# Nanobody substitutions against a bacteriocin immunity protein

The target is a bacteriocin immunity protein from Companilactobacillus.

Target sequence: MKLNDNSEAKKVLSELYTDMNNAENVDTDGYCKELILSTYNLLDENYSLTHLFGKLKEDKKVLKALDGMGSGEDYMQKIDWMSHNPGFTVE

Starting nanobody, numbered sequentially: QVQLVESGGGLVQPRGSLRLSCAASGFISSIILISWYRQAPGKEREMVSTIWFDIDSINYSDSVKGRFTISRDNAKNTVYLHMNSLKPEDTAVYYCNAYTKNGNPWGQGTQVTVSS

Predicted starting complex, target first:
């Protein structure tokens, strides 16, 4: 169990950022992509992973963006997992 | 403050190759990621590739995956975009952008033109 390993969280955020950029008619105002980048930056600032991913999970614009993506359910599961169980990999 | 300067653009034949450079200067340690974007006439700027500085993570848009490669030379503080199997659809101004702790600077752009 890797409780303080932020590399998996960073990988999830980087993949989501890329897939959201590739999705048509998703996050067209850029709000979610900017939030993803700011969350990525905060991972090294001694903030709780559960808190950061909890905020993403509850954001209405993030939820709407994920609903518009083919991979959105997969990302929702990863975000939900990180919000409750940091350091575990969702497979 | 971080400054970015692109170079390496030009005119190239279809199926040709080109290497773009994004030279970074200033407060390099603040850089979180560098991305290549491109903008064709009449189209919105689109992401091409991203390299994340603190993890081994590289991402590509679907339109360039398998043809373009992004890489980094830490000694020269330079990010490269190696473009292979070029198509007329790749014609665009290519920009590099950095996401840093203190701002998101853009380079000036470099023109890539693919024609027969």
């Amino acid at each position: 169990m890797k409780l303080n390993d932020n590399s998996e969280a960073k990988k999830v955020l980087s993949e989501l950022y890329t897939d959201m950029n590739n999705a048509e008619n998703v996050d067209t105002d850029g709000y979610c992509k900017e939030l993803i980048l700011s969350t990525y930056n905060l991972l090294d600032e001694n903030y709780s992973l559960t808190h950061l991913f909890g905020k993403l999970k509850e954001d209405k614009k993030v939820l709407k963006a994920l609903d518009g993506m083919g991979s959105g359910e997969d990302y929702m599961q990863k975000i939900d997992w990180m919000s409750h169980n940091p350091g575990f990999t969702v497979e | 403050q971080v400054q970015l300067v692109e170079s390496g653009g030009g005119l190239v034949q279809p199926r040709g190759s080109l290497r773009l450079s994004c030279a970074a200067s200033g407060f390099i340690s603040s850089i979180i990621l560098i991305s290549w974007y491109r903008q064709a006439p009449g189209k919105e700027r689109e992401m091409v590739s991203t390299i994340w500085f603190d993890i081994d993570s590289i991402n590509y848009s679907d339109s360039v995956k398998g043809r373009f490669t992004i890489s980094r030379d830490n000694a020269k503080n330079t990010v490269y975009l190696h473009m292979n199997s070029l198509k007329p659809e790749d014609t665009a101004v290519y920009y590099c952008n950095a996401y840093t702790k203190n701002g998101n600077p853009w380079g000036q752009g470099t023109q890539v033109t693919v024609s027969s």

All structures and outcomes here are computed predictions, not experimental measurements.

## S to F at position 57

Up, down or flat: how does this substitution affect predicted binding?

Result: Down. The binder's S57, in CDR2, only grazes target S14. With phenylalanine there, no reliable complex is predicted, perhaps because the rigid ring fits poorly against the target helix. The starting design remains the current lead.

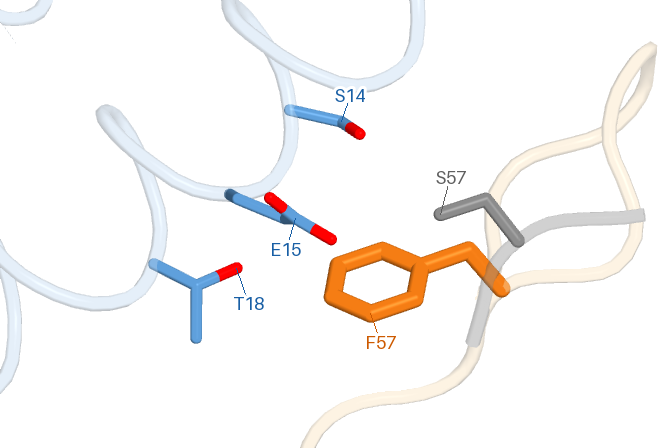
S to F at position 57 near target S14, E15 and T18, with the old side chain gray, the new one orange and target residues blue. Only one of the repeated predictions is pictured each time, with dashes for its possible hydrogen bonds; the description keeps to bonds found in a majority of the models.

## I to L at position 32, D to E at position 54, Y to F at position 99

Is this variant predicted to bind better?

Result: No, worse. In the current lead, I32 (CDR1) rests on target Y40 and Y99 (CDR3) on target L37, while D54 (CDR2) forms a salt bridge with target K10 and a hydrogen bond to Y40. Although each substitution is conservative, together they leave the binding pose uncertain, and none can be singled out.

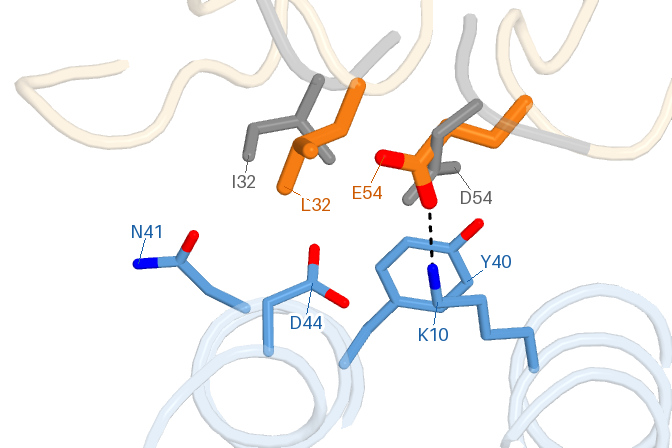
D to E at position 54 and I to L at position 32, near target K10, Y40, N41 and D44.

## T to N at position 50, I to Q at position 58, Y to F at position 99

Do these substitutions weaken the modelled interaction?

Result: No, it tightens. In CDR2, T50 only brushes target Y17, whereas the amide of N50 hydrogen-bonds to target T18. Binder position 58, also in CDR2, makes no lasting contact either way, and F99 keeps the packing on target L37. The new bond is a plausible cause, though it is not tested alone. This variant becomes the current lead.

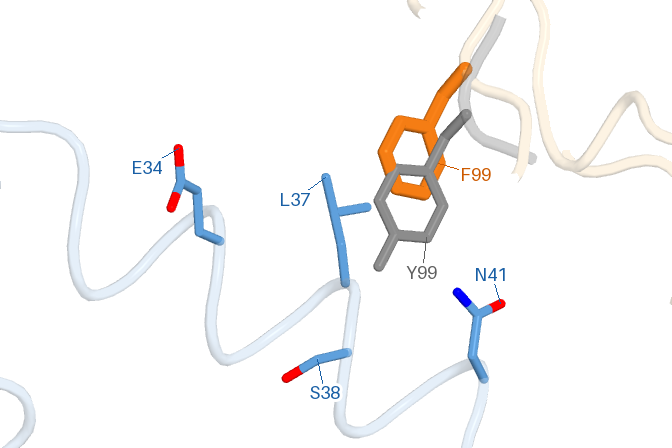
Y to F at position 99, near target E34, L37, S38 and N41.

## N to L at position 50

Which way does predicted affinity move?

Result: Sharply downward. Leucine is close to asparagine in size, but its side chain cannot hydrogen-bond to target T18, and no dependable pose emerges. This suggests that polar chemistry matters at this position.

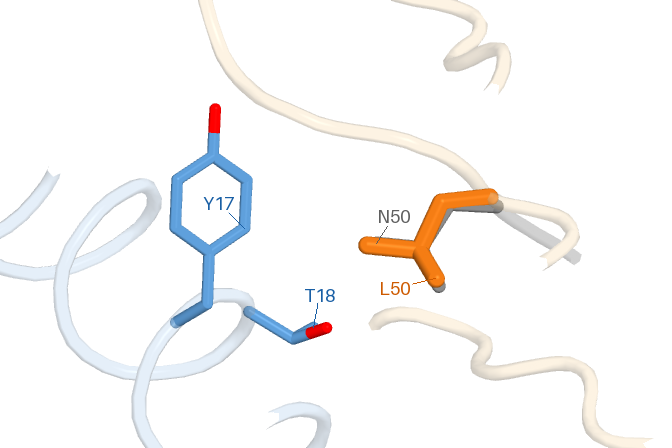
N to L at position 50, near target Y17 and T18.

## N to E at position 50, I to W at position 55

What is this pair expected to do to binding?

Result: Diminish it greatly. E50 keeps the bond to target T18 and adds packing on Y17. In CDR2, W55 retains isoleucine's contacts with target K10 and Y40 and also reaches K11 and S14. Binder L33 and K101 gain contacts, but framework M47 loses target T18 and N21. The larger side chains may shift the binder into a poorer fit despite the added contacts.

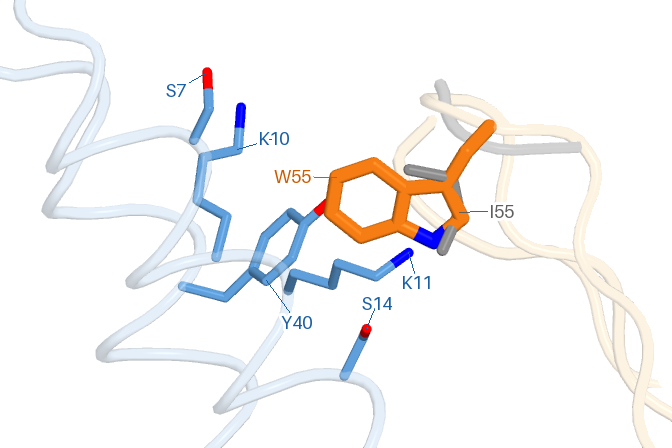
I to W at position 55, with the old binder laid onto the new pose, near target K10, K11, S14 and Y40.

## L to A at position 33, N to T at position 50, N to S at position 104

Does predicted binding go up, go down or stay flat?

Result: Down. Returning to T50 removes the hydrogen bond to target T18, and A33 in CDR1 loses leucine's faint touch on target L37. Position 104 in CDR3 has no stable contact before or after. The missing bond is a likely cause, and new packing of binder D54 on target K10 appears not to compensate.

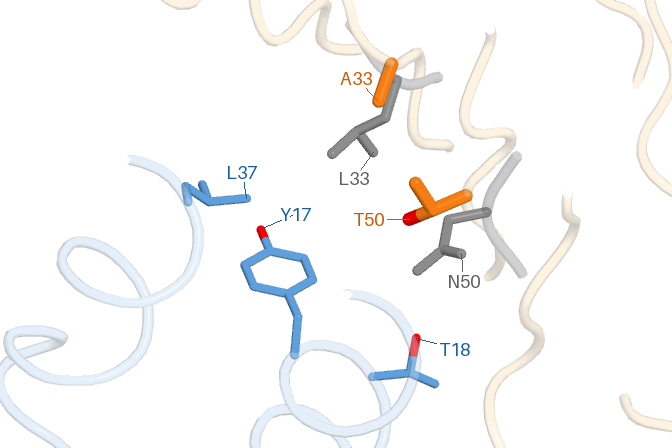
N to T at position 50 and L to A at position 33, near target Y17, T18 and L37.

## L to F at position 33, N to S at position 59, F to L at position 99

Do these substitutions improve predicted binding?

Result: No, it is far worse. In the current lead, L33 grazes target L37, F99 packs against that same residue, and N59 in CDR2 lies against target T18. The variant cannot be placed reliably. Reshaping both neighbours of target L37 or shortening binder residue 59 could be responsible.

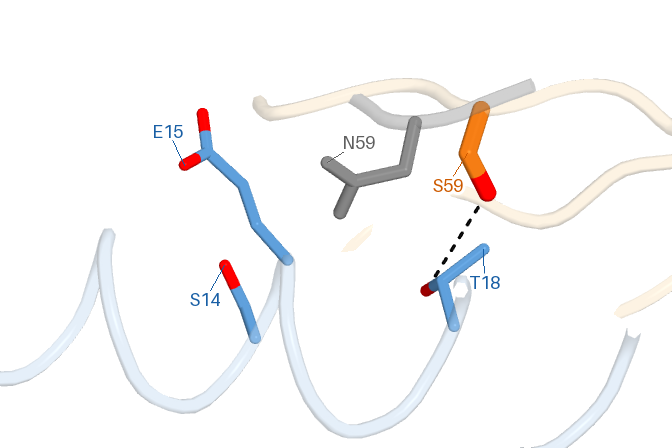
N to S at position 59, near target S14, E15 and T18.

## S to L at position 57

Does this substitution weaken the predicted interaction?

Result: No, it tightens. Serine scarcely reaches target K11 and S14, while leucine packs against target K10 and K11. Lysine has a long hydrocarbon stem beneath its charge, which may suit leucine better than the rigid phenylalanine tried earlier. Although binder I32 loses its packing on target Y40, this variant becomes the current lead.

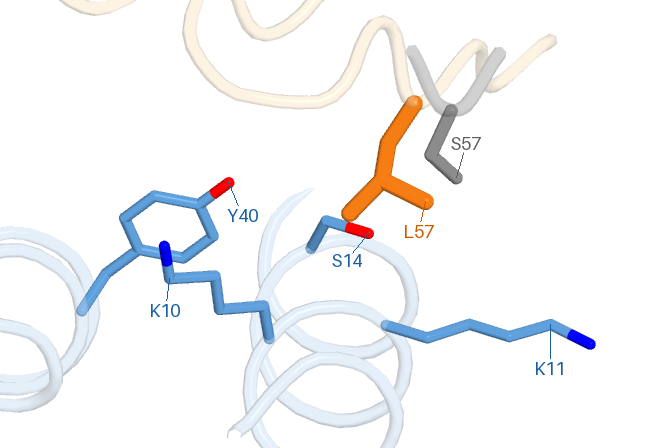
S to L at position 57, near target K10, K11, S14 and Y40.

## D to G at position 56

In which direction does computed affinity move?

Result: Nowhere; it stays about the same. Neither residue holds a contact with the target at this CDR2 position, which probably explains the tolerance. The current lead keeps D56.

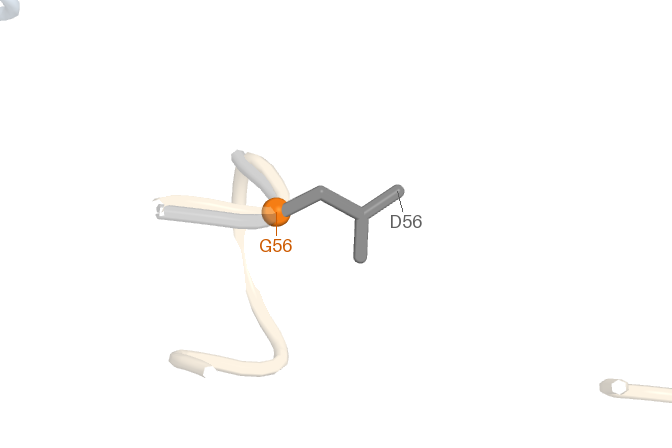
D to G at position 56, with no target residue close enough to draw.

## N to D at position 50, D to S at position 54, F to I at position 99

What are these substitutions expected to do to binding?

Result: Diminish it. D50 still bonds to target T18, and I99 still meets target L37. S54 hydrogen-bonds to target K10 and packs against Y40, but lacks aspartate's salt bridge and its bond to Y40. Losing the charge pair may be the main cost, although contacts also shift at binder Y37, M47, I55 and N59.

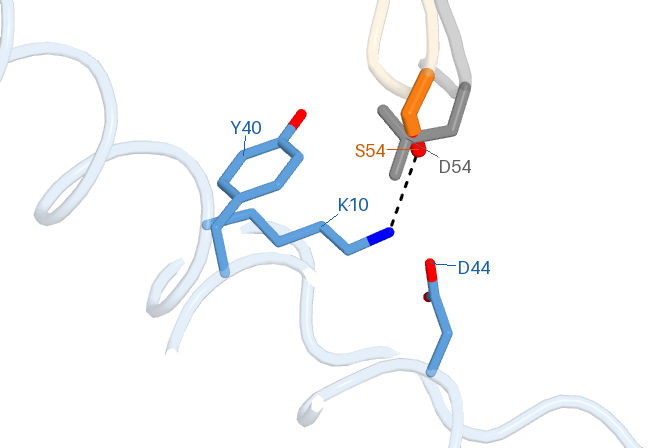
D to S at position 54, near target K10, Y40 and D44.

## N to T at position 59, F to I at position 99, N to L at position 104

Up, down or flat: where does modelled binding go?

Result: Far down. In the current lead, N59 hydrogen-bonds to target S14 and lies against S14, E15 and T18. Binder F99 covers target L37, while binder N104 has no regular partner. The variant gives no trustworthy pose. Disturbing the well-connected N59 is one possible reason, but the effects cannot be separated.

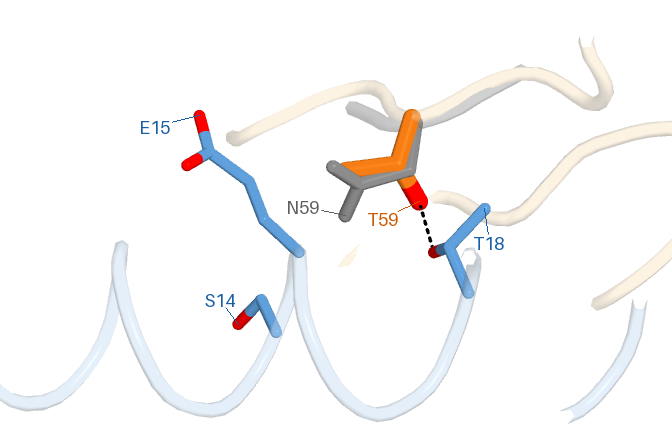
N to T at position 59, near target S14, E15 and T18.

## D to S at position 54, L to F at position 57

Is the nanobody predicted to bind better with this pair?

Result: No, much worse. The pair replaces both D54, which forms the salt bridge to target K10, and L57, which packs against target K10 and K11. No convincing complex forms in the model, perhaps because two holds on the same lysine patch are disturbed at once.

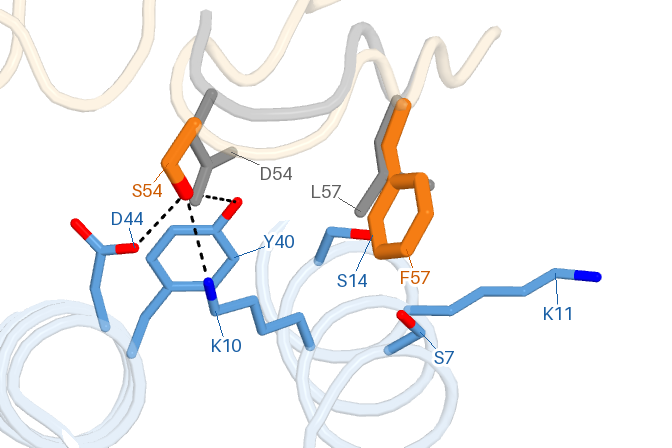
D to S at position 54 and L to F at position 57, near target K10, K11, Y40 and D44.

## I to T at position 32, W to T at position 52

Do these substitutions weaken the computed interaction?

Result: No, it tightens. I32 hardly reaches target N41, whereas T32 hydrogen-bonds to it and packs against both it and Y40. In CDR2, W52 spans target S14, Y17, L37 and Y40; T52 keeps only Y40 but adds a hydrogen bond to it. Binder L33 also gains packing on target L37, and binder F99 on target E34. The smaller polar side chains may let the surfaces settle closer. Both pass into the current lead.

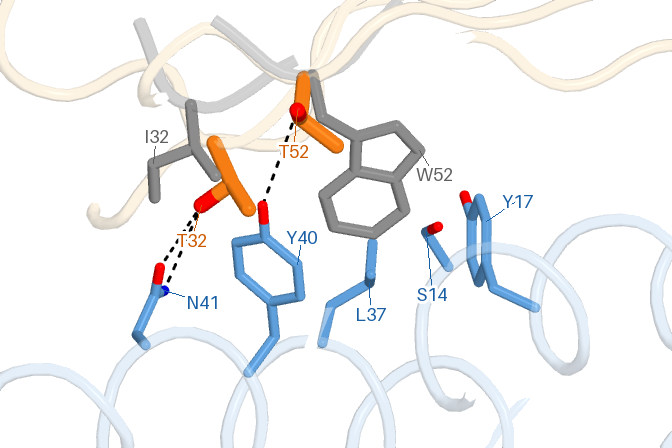
W to T at position 52 and I to T at position 32, near target Y17, L37, Y40 and N41.

## N to Y at position 102

Which way does this substitution move predicted affinity?

Result: It essentially stays put. This CDR3 position makes no persistent target contact with either side chain, so the ring seems to have nothing to engage. The current lead keeps N102.

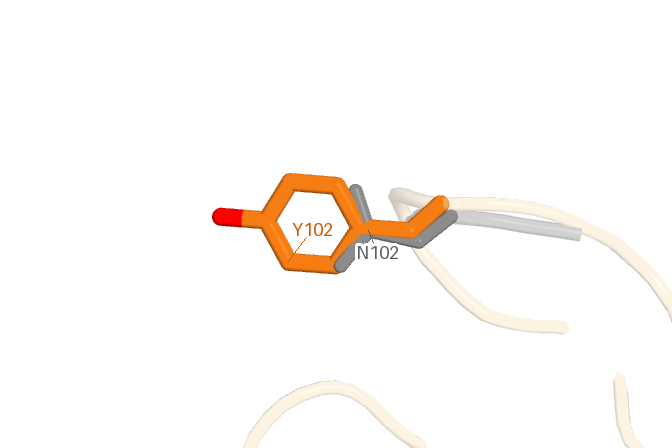
N to Y at position 102, with no target residue close enough to draw.

## D to Y at position 54

What is the expected effect on binding?

Result: A large loss. Despite lying near the like-charged target D44, binder D54 pairs with target K10 and both bonds to and packs against Y40. Tyrosine removes the charge and adds bulk, and the pose becomes uncertain. Any relief from repulsion appears to be outweighed by the lost salt bridge or by crowding.

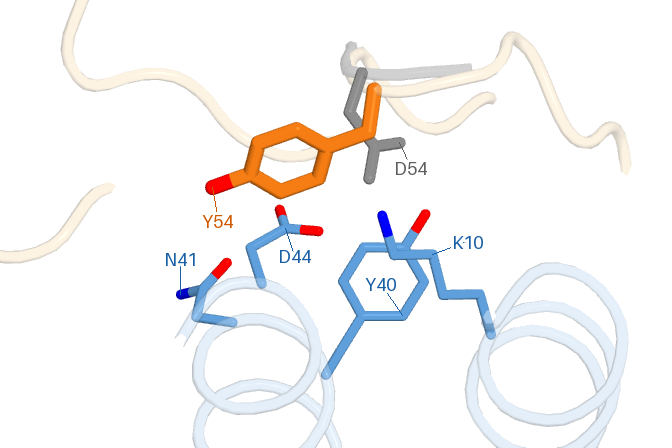
D to Y at position 54, with the variant laid onto the earlier design's pose, near target K10, Y40, N41 and D44.

## T to Q at position 32, L to Y at position 57

Is predicted binding up, down or flat in this variant?

Result: Down, by a lot. Q32 exchanges threonine's contacts with target Y40 and N41 for a hydrogen bond to D44. Y57 keeps target K11 and bonds to E15, but leaves K10. Binder Y37 and D54 gain contacts, while L33 loses target Y17 and L37, and T52 loses its bond to target Y40. The longer side chains may find new partners at the expense of the surrounding fit.

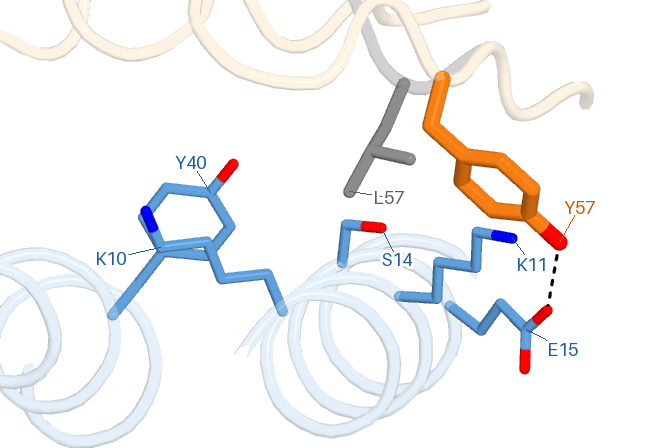
L to Y at position 57, near target K10, K11, S14 and E15.

## T to I at position 32, T to I at position 52

Does this pair make modelled binding better?

Result: No, far worse. Isoleucine branches like threonine but lacks the hydroxyl, so these side chains cannot hydrogen-bond to target N41 and Y40. No reliable pose is found. This suggests that the threonines' benefit involves their polarity and is more than the removal of a bulky tryptophan.

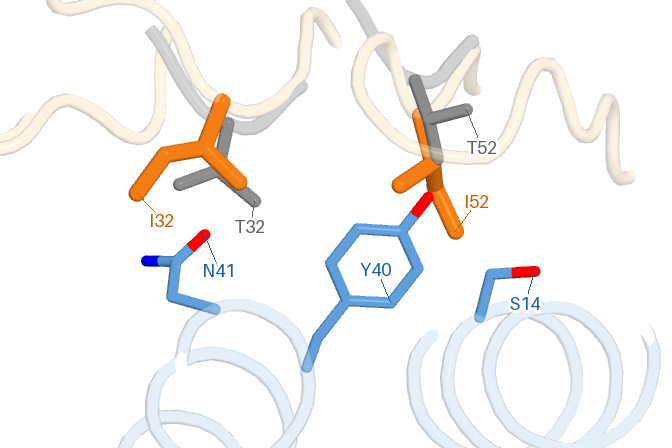
T to I at positions 32 and 52, with the variant laid onto the earlier design's pose, near target S14, Y40 and N41.

## I to V at position 55, L to F at position 57

Do these substitutions weaken the predicted interaction?

Result: Yes, greatly. V55 keeps target K10 but loses S7, while F57 keeps target K11 and trades K10 for S7. As in the variant carrying Y57, binder Y37 and D54 gain contacts, but L33 loses target Y17 and L37, and T52 loses its bond to target Y40. The repeated pattern points to the ring at position 57, though valine may contribute. The current lead stands.

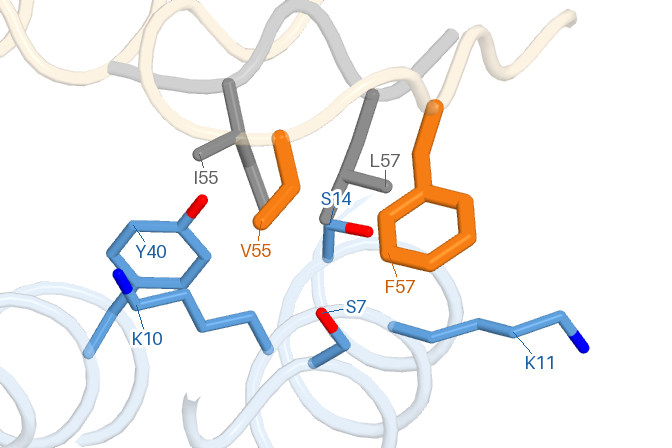
L to F at position 57 and I to V at position 55, near target S7, K10, K11 and Y40.

## What this target wants from a binder

The best design overall is predicted to bind far better than the start, with a confidently modelled interface. Its substituted residues are T32, N50, T52, L57, Q58 and F99.

Final sequence: QVQLVESGGGLVQPRGSLRLSCAASGFISSITLISWYRQAPGKEREMVSNITFDIDLQNYSDSVKGRFTISRDNAKNTVYLHMNSLKPEDTAVYYCNAFTKNGNPWGQGTQVTVSS

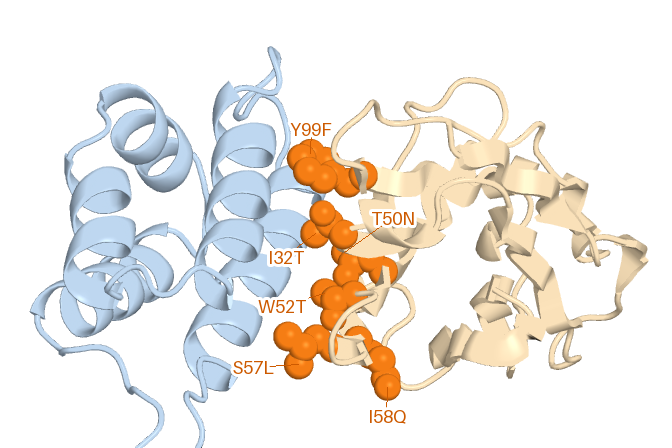
The whole final complex, with the target pale blue, the binder pale orange and side chains that differ from the start as orange spheres.

The predictions favor an interface carried mainly by CDR2, with compact polar side chains bonding to the target's helices. Binder N50 bonds to target T18 and binder N59 to target S14. The threonines at 32 and 52, tested only together as a gain, bond to target N41 and Y40.

Around target K10 and K11, they favor a short acid at binder position 54 and aliphatic side chains at 55 and 57. Further packing comes from binder L33 and F99 around target L37, and from framework M47 on target Y17, T18 and N21, while framework Y37 hydrogen-bonds to target N21.

They disfavor aromatic rings at binder positions 54 and 57, leucine at 50, and isoleucines in place of the threonine pair. Variants that replace L33, I55 or N59, or make position 99 aliphatic, also fare worse, though always alongside other substitutions. The substitutions at 56 and 102, which lack lasting target contacts, make little predicted difference.